# Designing a minibinder against a DUF4760 domain-containing protein

The target is a DUF4760 domain-containing protein from Pasteurellaceae.

Target sequence: MELLISNNSNEYYRKRRKAYMAMRDSGVNLTVLACALNDKNATAEQKRQNFIVLDVLNAIEFICVGIKEDLFDEAVYKRMSKSSVIKDWNTLKPYIMELRRINNNNNKLFCEFEWLATKWESE

Starting binder: MTIDDLYKILKAYEKDKNLDKKAKKAIFKAIRPQLKEVIKNDPNLTPETFYQGAVVYIRLLKFLKR

In silico complex, binder last:
Amino acid sequence: MELLISNNSNEYYRKRRKAYMAMRDSGVNLTVLACALNDKNATAEQKRQNFIVLDVLNAIEFICVGIKEDLFDEAVYKRMSKSSVIKDWNTLKPYIMELRRINNNNNKLFCEFEWLATKWESE
Amino acid sequence: MTIDDLYKILKAYEKDKNLDKKAKKAIFKAIRPQLKEVIKNDPNLTPETFYQGAVVYIRLLKFLKR
């Protein structure tokens, strides 16, 4: 947490986005990857990939919470990030659905991300 | 004032284990508007800025409820 706020946090955030986009573009099966979260035999590569995906998902969800709580100006964030948020939702939806399923059908996991992305997709 | 300044201020309050609920609520009410204002007025706003602000806010909520 402390590292995410320091001057190094800008570099850390960009690095994680870059790693995620490289993984996304490689064609990894995200449903299979989410299943590996509960697999004690998950490979080191799957564990690394899951860390990248969850870190990106948490970052997006935290921002969406800030927008829902009126901490952030939605129009400003939309202007800079609309297409990436919608693309990330459509890419990560299978992962999120599997994550919800393996966590006792917990529909609240990443629900603010879903809310914002689907809202922006319909506008 | 920066998001990092507000983060450091919050960390200092978190170390004080003797804060009662009234004090924590007062701190929340002092920090939240400053966080909103810092982000609103940031001339170099980026997606990372929103993330940094969100992290501080989530931590502030946890502080209030501990």
């Amino acid at each position: 947490m402390e590292l995410l706020i320091s001057n190094n946090s800008n570099e850390y955030y960009r690095k994680r986005r870059k790693a995620y986009m490289a993984m996304r573009d490689s064609g990894v099966n995200l449903t299979v990857l989410a299943c590996a979260l509960n697999d004690k035999n998950a490979t080191a590569e799957q564990k690394r990939q899951n860390f990248i995906v969850l870190d990106v998902l948490n970052a997006i969800e935290f921002i969406c919470v800030g927008i829902k709580e009126d901490l952030f100006d939605e129009a400003v964030y939309k202007r800079m990030s609309k297409s990436s948020v919608i693309k990330d939702w459509n890419t990560l939806k299978p992962y999120i659905m599997e994550l919800r399923r393996i966590n006792n059908n917990n529909n609240k996991l990443f629900c603010e991300f879903e809310w914002l992305a689907t809202k922006w997709e319909s506008e | 004032m920066t998001i990092d300044d507000l983060y450091k201020i919050l960390k200092a309050y978190e170390k004080d284990k003797n804060l009662d609920k009234k004090a924590k609520k007062a701190i929340f009410k002092a920090i939240r508007p400053q966080l909103k204002e810092v982000i609103k007025n940031d001339p170099n706003l980026t997606p990372e800025t929103f993330y940094q602000g969100a992290v501080v806010y989530i931590r502030l909520l946890k502080f209030l409820k501990r």

Every structure and every effect on binding described here comes from computational prediction, and none has been measured.

## Round 1

With Tyr7 to Glu, Arg32 to Lys and Phe50 to Met, the design is a poorer predicted binder than the starting one, our first reference. In binder helix 1, Tyr7 lies against target Glu2 and Ile5, whereas glutamate finds no stable partner. In helix 2, Lys32 misses the hydrogen bond that arginine makes to the backbone of target Glu69. In helix 3, Phe50 sits among target Ile63, Phe72, Val76, Tyr77 and Met80, and methionine reaches all but Val76. Any of these losses could contribute.

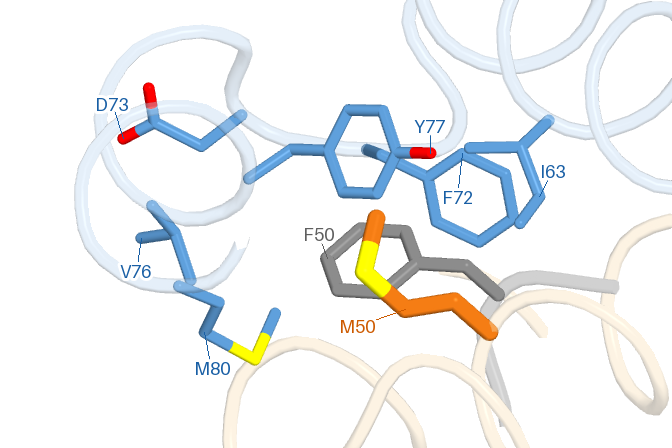
Binder Phe50 to Met beside target Ile63, Phe72, Val76, Tyr77 and Met80, with the old side chain gray, the new one orange and target residues blue. The close-ups each come from a single predicted structure, whose polar contacts are dashed; a bond that most other predictions lack is treated as absent in the text.

## Round 2

Phe50 to Met together with Tyr57 to Phe ranks worse. Met50 again falls short of target Val76, and a flexible chain may fill this hydrophobic pocket less well than a ring. Phe57, also in helix 3, still rests on target Glu69 and Leu71 but lacks the hydroxyl that hydrogen-bonds to Glu69. The two effects cannot be separated here.

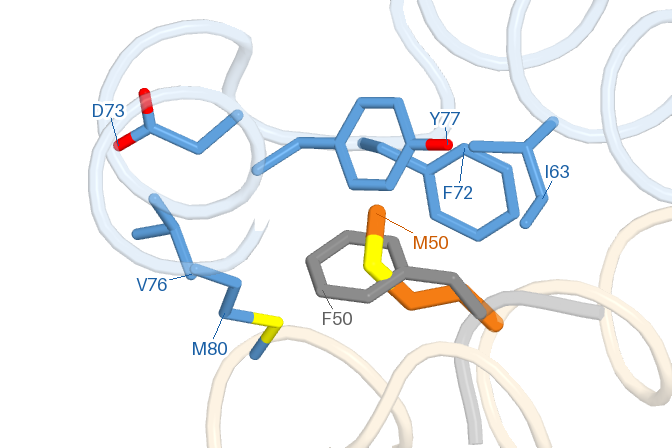
Binder Phe50 to Met among target Ile63, Phe72, Val76, Tyr77 and Met80.

## Round 3

Tyr51 to Val, Gly53 to Ala and Ile58 to Val, all in helix 3, come out ahead in the prediction, and all are carried into the new reference. Val51 keeps tyrosine's contacts with target Tyr13 and Ala59 while giving up Leu4 and Ile63. Ala53 puts a methyl group against target Phe72, which glycine only grazes, and alanine generally stabilizes a helix. Val58 meets target Phe62 just as isoleucine does. Smaller side chains at 51 and 58 may let the helix seat more comfortably, though no mutation can be credited alone.

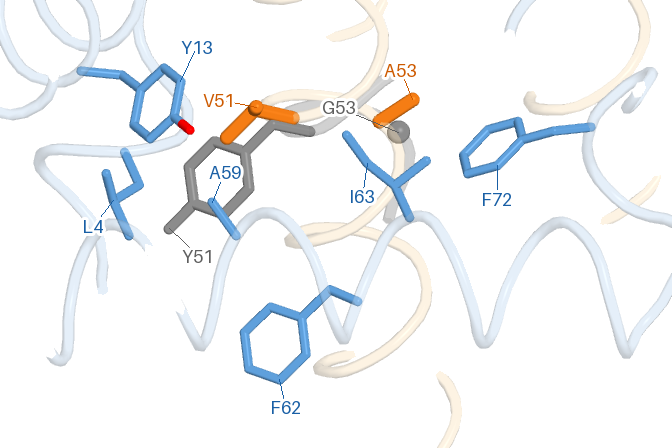
Binder Tyr51 to Val and Gly53 to Ala, with target Leu4, Tyr13, Ala59, Ile63 and Phe72.

## Round 4

Asp4 to Ala, Ile39 to Gln and Glu48 to Val are strongly disfavored by the calculation, which can no longer place the binder reliably. In the reference, Asp4 in helix 1 is peripheral, Ile39 in helix 2 leans on target Phe72, and Glu48 in helix 3 meets target Asn10. A polar group facing an aromatic ring and a hydrophobic one facing an amide are both plausible mismatches.

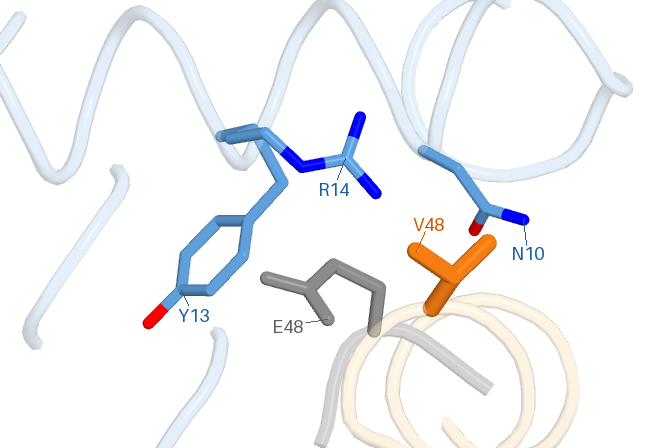
Binder Glu48 to Val, overlaid on the reference pose, near target Asn10, Tyr13 and Arg14.

## Round 5

The combination of Arg32 to Val, Lys36 to His and Phe50 to Trp ranks far worse, with no dependable binding mode. Valine cannot supply Arg32's side-chain hydrogen bond to the target Glu69 backbone. Lys36, in helix 2, forms a salt bridge and a backbone hydrogen bond with target Asp70, which the shorter, mostly neutral histidine would struggle to reproduce. Tryptophan may also overfill the pocket around binder Phe50.

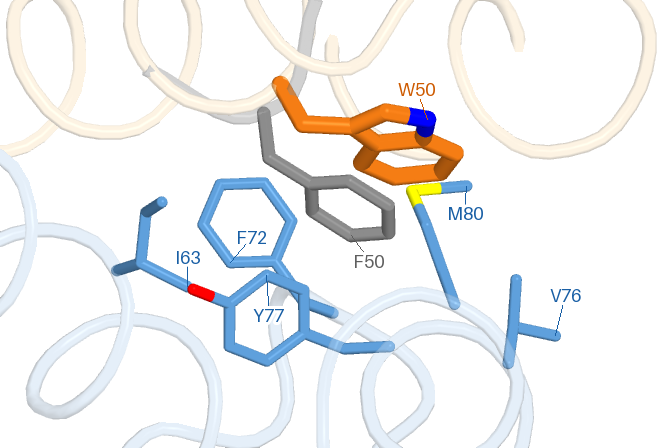
Binder Phe50 to Trp, overlaid on the reference pose, among target Ile63, Phe72, Val76, Tyr77 and Met80.

## Round 6

On changing Arg32 to Lys and Val51 to Tyr, the modelled interface deteriorates sharply. The local contacts do little to explain this: Lys32 keeps the bond to the target Glu69 backbone, and Tyr51 touches target Tyr13 and Ala59 as valine does. Binder Leu45, in the loop before helix 3, does lose target Met80, so the bulkier ring may be shifting the binder.

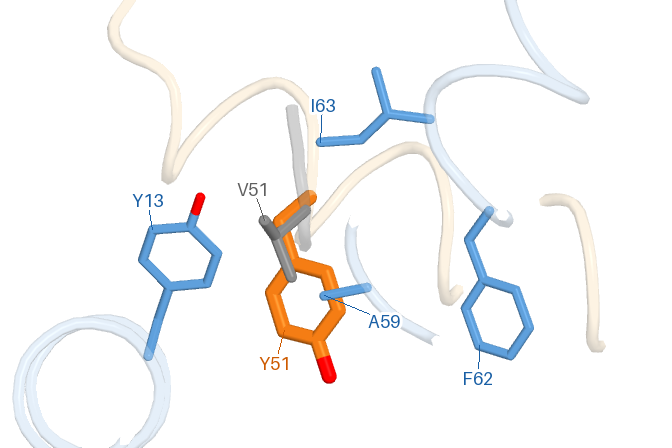
Binder Val51 to Tyr beside target Tyr13, Ala59, Phe62 and Ile63.

## Round 7

Gln52 to Asn and Val56 to Phe, both in helix 3, give a poorer predicted binder. Gln52 only brushes the target's N-terminal region, while asparagine settles against target Asn8 and Tyr13. Val56 just reaches target Ile5, and the larger phenylalanine finds no consistent contact. Binder Val55 also parts from target Phe62, a hydrophobic contact that may be worth more than the new ones.

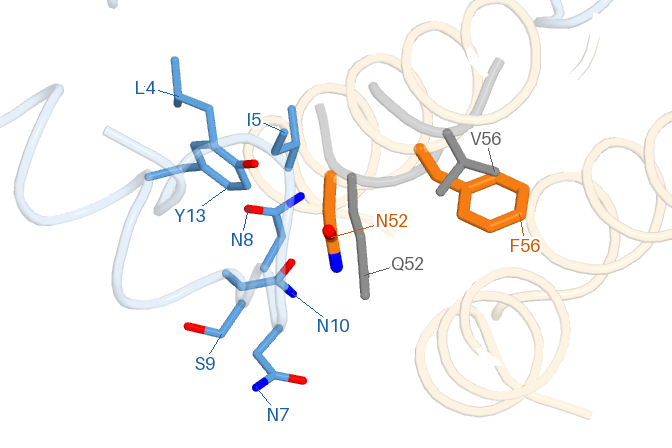
Binder Gln52 to Asn and Val56 to Phe, near target Ile5, Asn8, Ser9 and Tyr13.

## Round 8

Lys36 to Gly, Val55 to Ile and Arg59 to Lys come out far behind in the prediction. Glycine forfeits both the salt bridge and the hydrogen bond to target Asp70. In helix 3, Val55 nestles among target Met1, Leu4, Ile5 and Phe62, yet isoleucine merely skims Met1. Binder position 59, further along that helix, is marginal with either residue. The changes at 36 and 55 are the likelier causes.

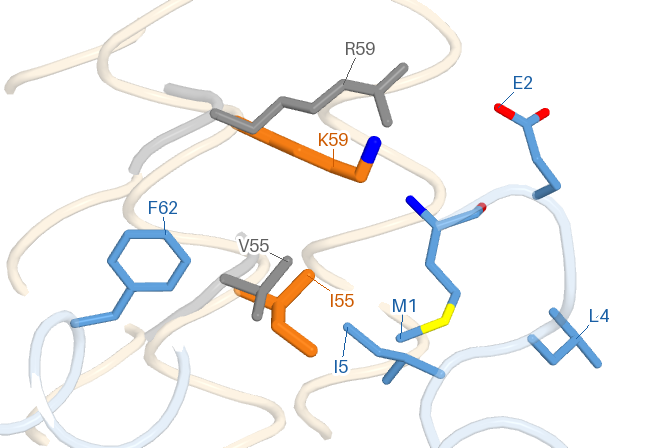
Binder Val55 to Ile and Arg59 to Lys, with target Met1, Leu4, Ile5 and Phe62.

## Round 9

The calculation disfavors Lys11 to Tyr paired with Val55 to Trp. In helix 1, Lys11 has no lasting contact in this reference, and tyrosine hardly reaches target Ile5. Trp55 holds on to target Phe62 but loses Met1, Leu4 and Ile5. As with isoleucine, a larger side chain engages less of the target, suggesting a site sized for valine.

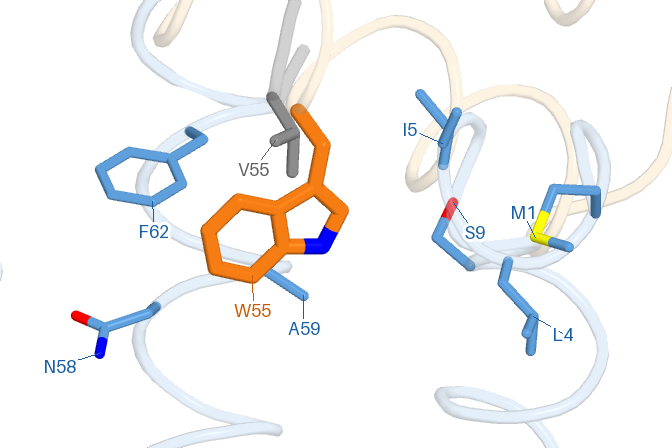
Binder Val55 to Trp beside target Met1, Leu4, Ile5 and Phe62.

## Round 10

Phe50 to Val, Arg59 to Tyr and Lys62 to Leu make a much poorer predicted binder, whose placement is uncertain. In the reference, binder Arg59 and Lys62 lie at the interface's edge on helix 3, glancing off target Ile5 and Met1 respectively. Suspicion therefore falls mainly on position 50, where valine would leave much of the pocket empty.

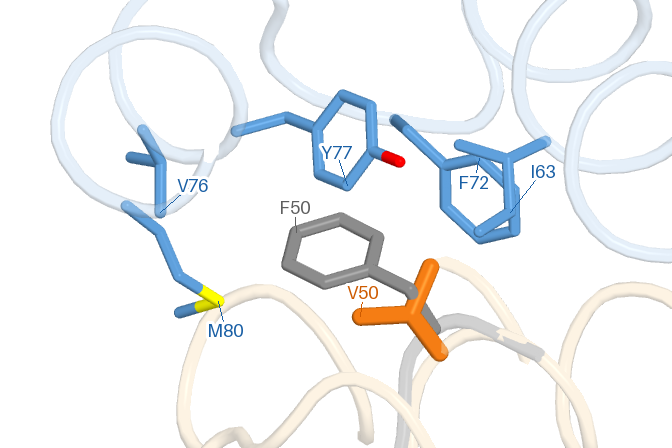
Binder Phe50 to Val, overlaid on the reference pose, among target Ile63, Phe72, Val76, Tyr77 and Met80.

## Round 11

With Asp4 to Gly and Val51 to Asn, the design ranks worse. Binder position 4 stays peripheral, although glycine may loosen helix 1. Asn51 keeps target Tyr13 but loses Ala59, while binder Leu45 and Val55 slip off target Met80 and Phe62 respectively. An amide is probably a poor match for this largely nonpolar spot.

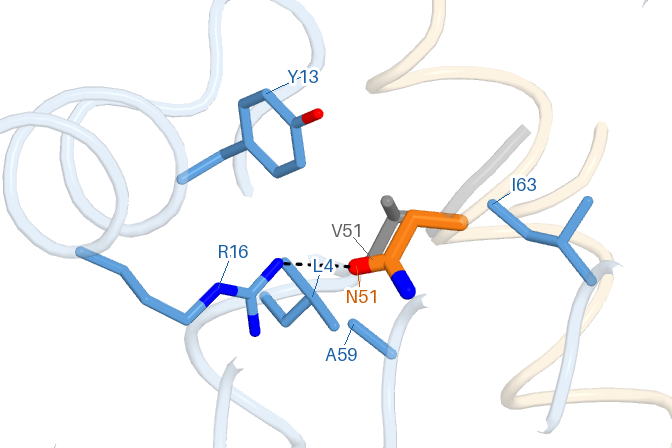
Binder Val51 to Asn beside target Leu4, Tyr13, Ala59 and Ile63.

## Round 12

Thr46 to Tyr and Ala54 to Trp rank far worse, and no convincing complex emerges. In the reference, Thr46, in the loop before helix 3, scarcely meets target Met80. Ala54, within that helix, fits closely against target Phe62, Ile63 and Phe72. An indole in place of its methyl group would probably force the surfaces apart.

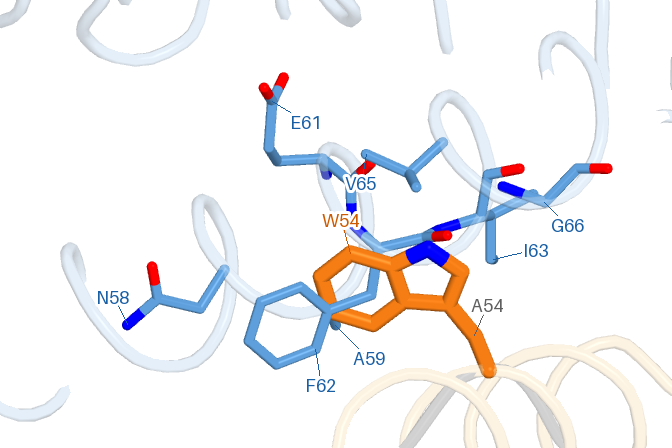
Binder Ala54 to Trp, overlaid on the reference pose, near target Ala59, Phe62, Ile63 and Gly66.

## Round 13

Asp4 to Arg, Lys11 to Thr and Glu48 to Lys are heavily disfavored by the calculation. Arg4 gains packing against target Ile5 and a hydrogen bond to Asn7, while Thr11, like the lysine, has no stable partner. Lys48 adds hydrogen bonds to target Ser9 and Asn10 and contact with Tyr13. However, binder Val51 loses target Tyr13, and Val55 loses target Ile5 and Phe62. The new polar contacts seem to come at the expense of central packing.

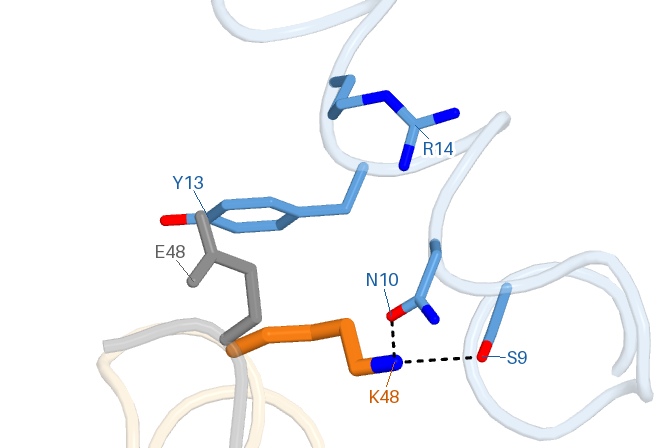
Binder Glu48 to Lys beside target Ser9, Asn10, Tyr13 and Arg14.

## Round 14

After Arg32 to His, Glu48 to Asp and Tyr57 to Glu, the modelled interface deteriorates severely, leaving no trustworthy pose. The shorter residues at 32 and 48 may fail to reach target Glu69 and Asn10 respectively. Glu57 replaces a ring that lies on target Glu69 and Leu71 with a negative charge, likely repelled by Glu69.

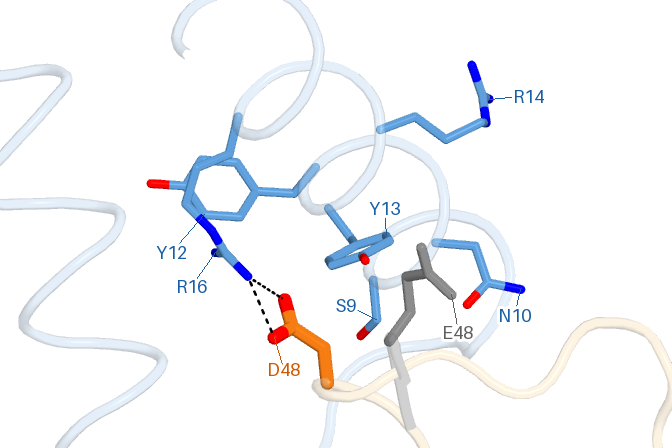
Binder Glu48 to Asp near target Ser9, Asn10, Tyr13 and Arg14.

## Round 15

Phe50 to Met, Gln52 to Glu and Val58 to Ile come out behind in the prediction. Met50 once more lacks target Val76, and binder Ala54 loses target Ile63. Glu52 remains as loosely engaged as glutamine, and Ile58 keeps target Phe62. The contact changes are modest and identify no single cause.

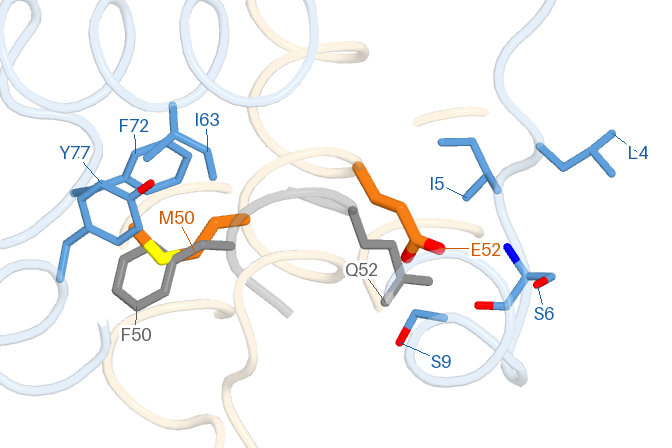
Binder Phe50 to Met and Gln52 to Glu, with target Leu4, Ile5, Ser9, Ile63, Phe72 and Tyr77.

## Round 16

Phe50 to Met with Val55 to Thr yields a much poorer predicted binder. Met50 now loses target Met80 as well as Val76. Thr55 lets go of target Met1, Leu4 and Ile5 and only grazes Phe62. Threonine has nearly valine's shape but swaps a methyl for a hydroxyl, suggesting that this site needs hydrophobicity as well as fit.

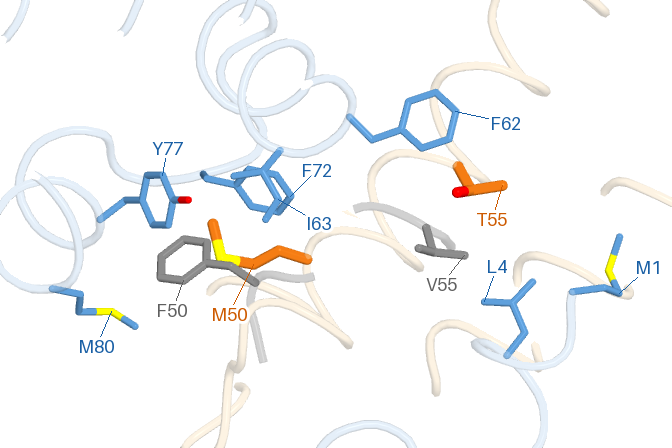
Binder Phe50 to Met and Val55 to Thr, with target Met1, Leu4, Phe62, Ile63, Phe72 and Met80.

## Round 17

Phe50 to Met, Val51 to Tyr and Gln52 to His rank far worse. Tyr51 extends to target Phe62 and Ile63, and His52 hydrogen-bonds to target Ser9 and the Leu4 backbone. Against that, Met50 loses target Val76, Ala54 loses target Ile63, and Lys36 leaves target Leu71. Both designs that restore Tyr51 suffer large predicted setbacks, consistent with crowding, though neither isolates it.

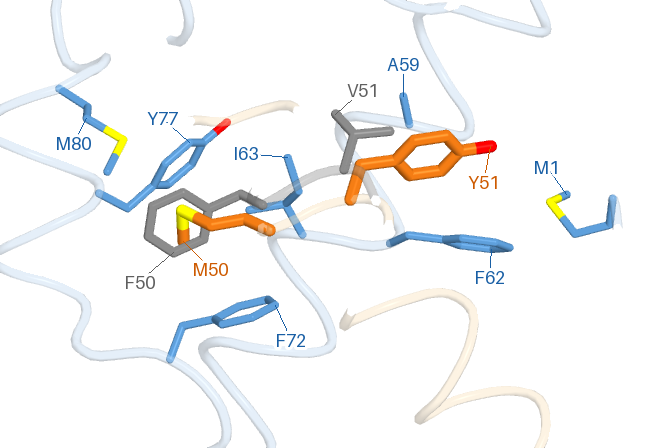
Binder Phe50 to Met and Val51 to Tyr, with target Ala59, Phe62, Ile63, Phe72, Tyr77 and Met80.

## Round 18

The pair Glu48 to Asn and Gln52 to Met is disfavored by the calculation. Asn48 turns simple contact with target Asn10 into a hydrogen bond, and Met52 rests on target Leu4, which glutamine only brushes. These contacts do not account for the result. One possibility is that removing glutamate's charge near target Arg14 carries a cost.

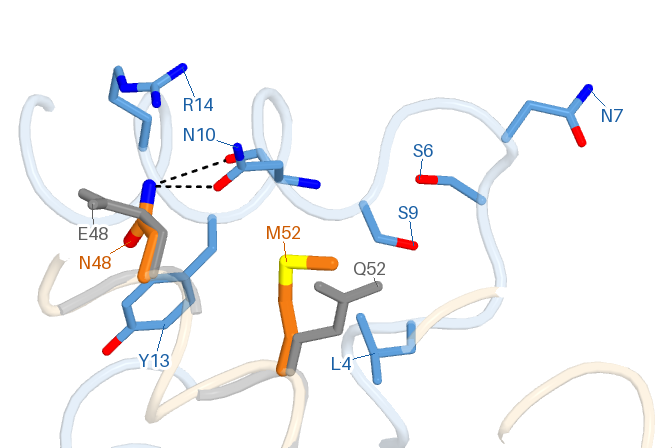
Binder Glu48 to Asn and Gln52 to Met, with target Leu4, Asn10, Tyr13 and Arg14.

## Round 19

Arg32 to Lys and Tyr57 to Phe give a better predicted binder, and both are kept. Lys32 preserves the hydrogen bond to the target Glu69 backbone. Phe57 lies on target Glu69 and Leu71 just as tyrosine does, and since the hydroxyl has no hydrogen bond to the target in this reference, it may be dispensable. The contacts do not clearly explain the gain. Both mutations appeared earlier in poorer designs, so their companions evidently matter. Binder Phe50 also loses target Val76 here, so that loss alone is unlikely to explain the Met50 results.

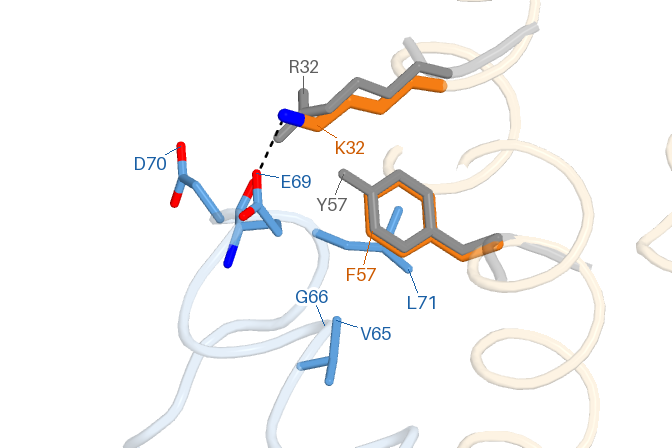
Binder Tyr57 to Phe and Arg32 to Lys, with target Gly66, Glu69, Asp70 and Leu71.

## The resulting design

The round 19 design is the best of the run, carrying Arg32 to Lys, Tyr51 to Val, Gly53 to Ala, Tyr57 to Phe and Ile58 to Val. It is a far better predicted binder than the start, with a confidently modelled interface.

Final binder: MTIDDLYKILKAYEKDKNLDKKAKKAIFKAIKPQLKEVIKNDPNLTPETFVQAAVVFVRLLKFLKR

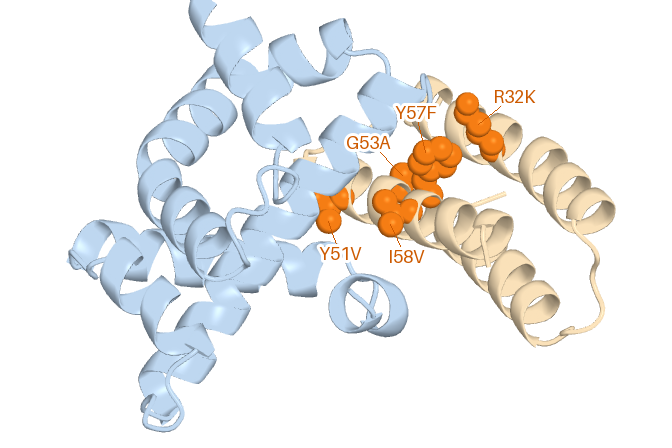
The whole final complex, with the target pale blue, the binder pale orange and side chains that differ from the start as orange spheres.

## What this target wants

Mutations always came in groups, so individual preferences are inferences. The predictions favor a closely fitted hydrophobic face on binder helix 3, with Phe50 in the pocket of target Ile63, Phe72, Tyr77 and Met80. Compact side chains follow: Val51 against target Tyr13 and Ala59, Ala53 and Ala54 against target Phe72, and Val55 and Val58 against target Phe62 and the N-terminal residues. Position 57 suits an aromatic ring over target Glu69 and Leu71.

On binder helix 2, they favor Leu35 and Ile39 covering target Leu71 and Phe72, a long basic residue at 32 reaching the target Glu69 backbone, and Lys36 paired with target Asp70. At the start of helix 3, binder Glu48 is best kept beside target Asn10 and Arg14.

The predictions argue against replacing binder Phe50, adding bulk at 51, 54 or 55, putting polar groups at 39, 51 or 55, and placing an acid at 57. Extra hydrogen bonds at the rim, from binder positions 4, 48 or 52, do not appear to compensate for disturbed central packing.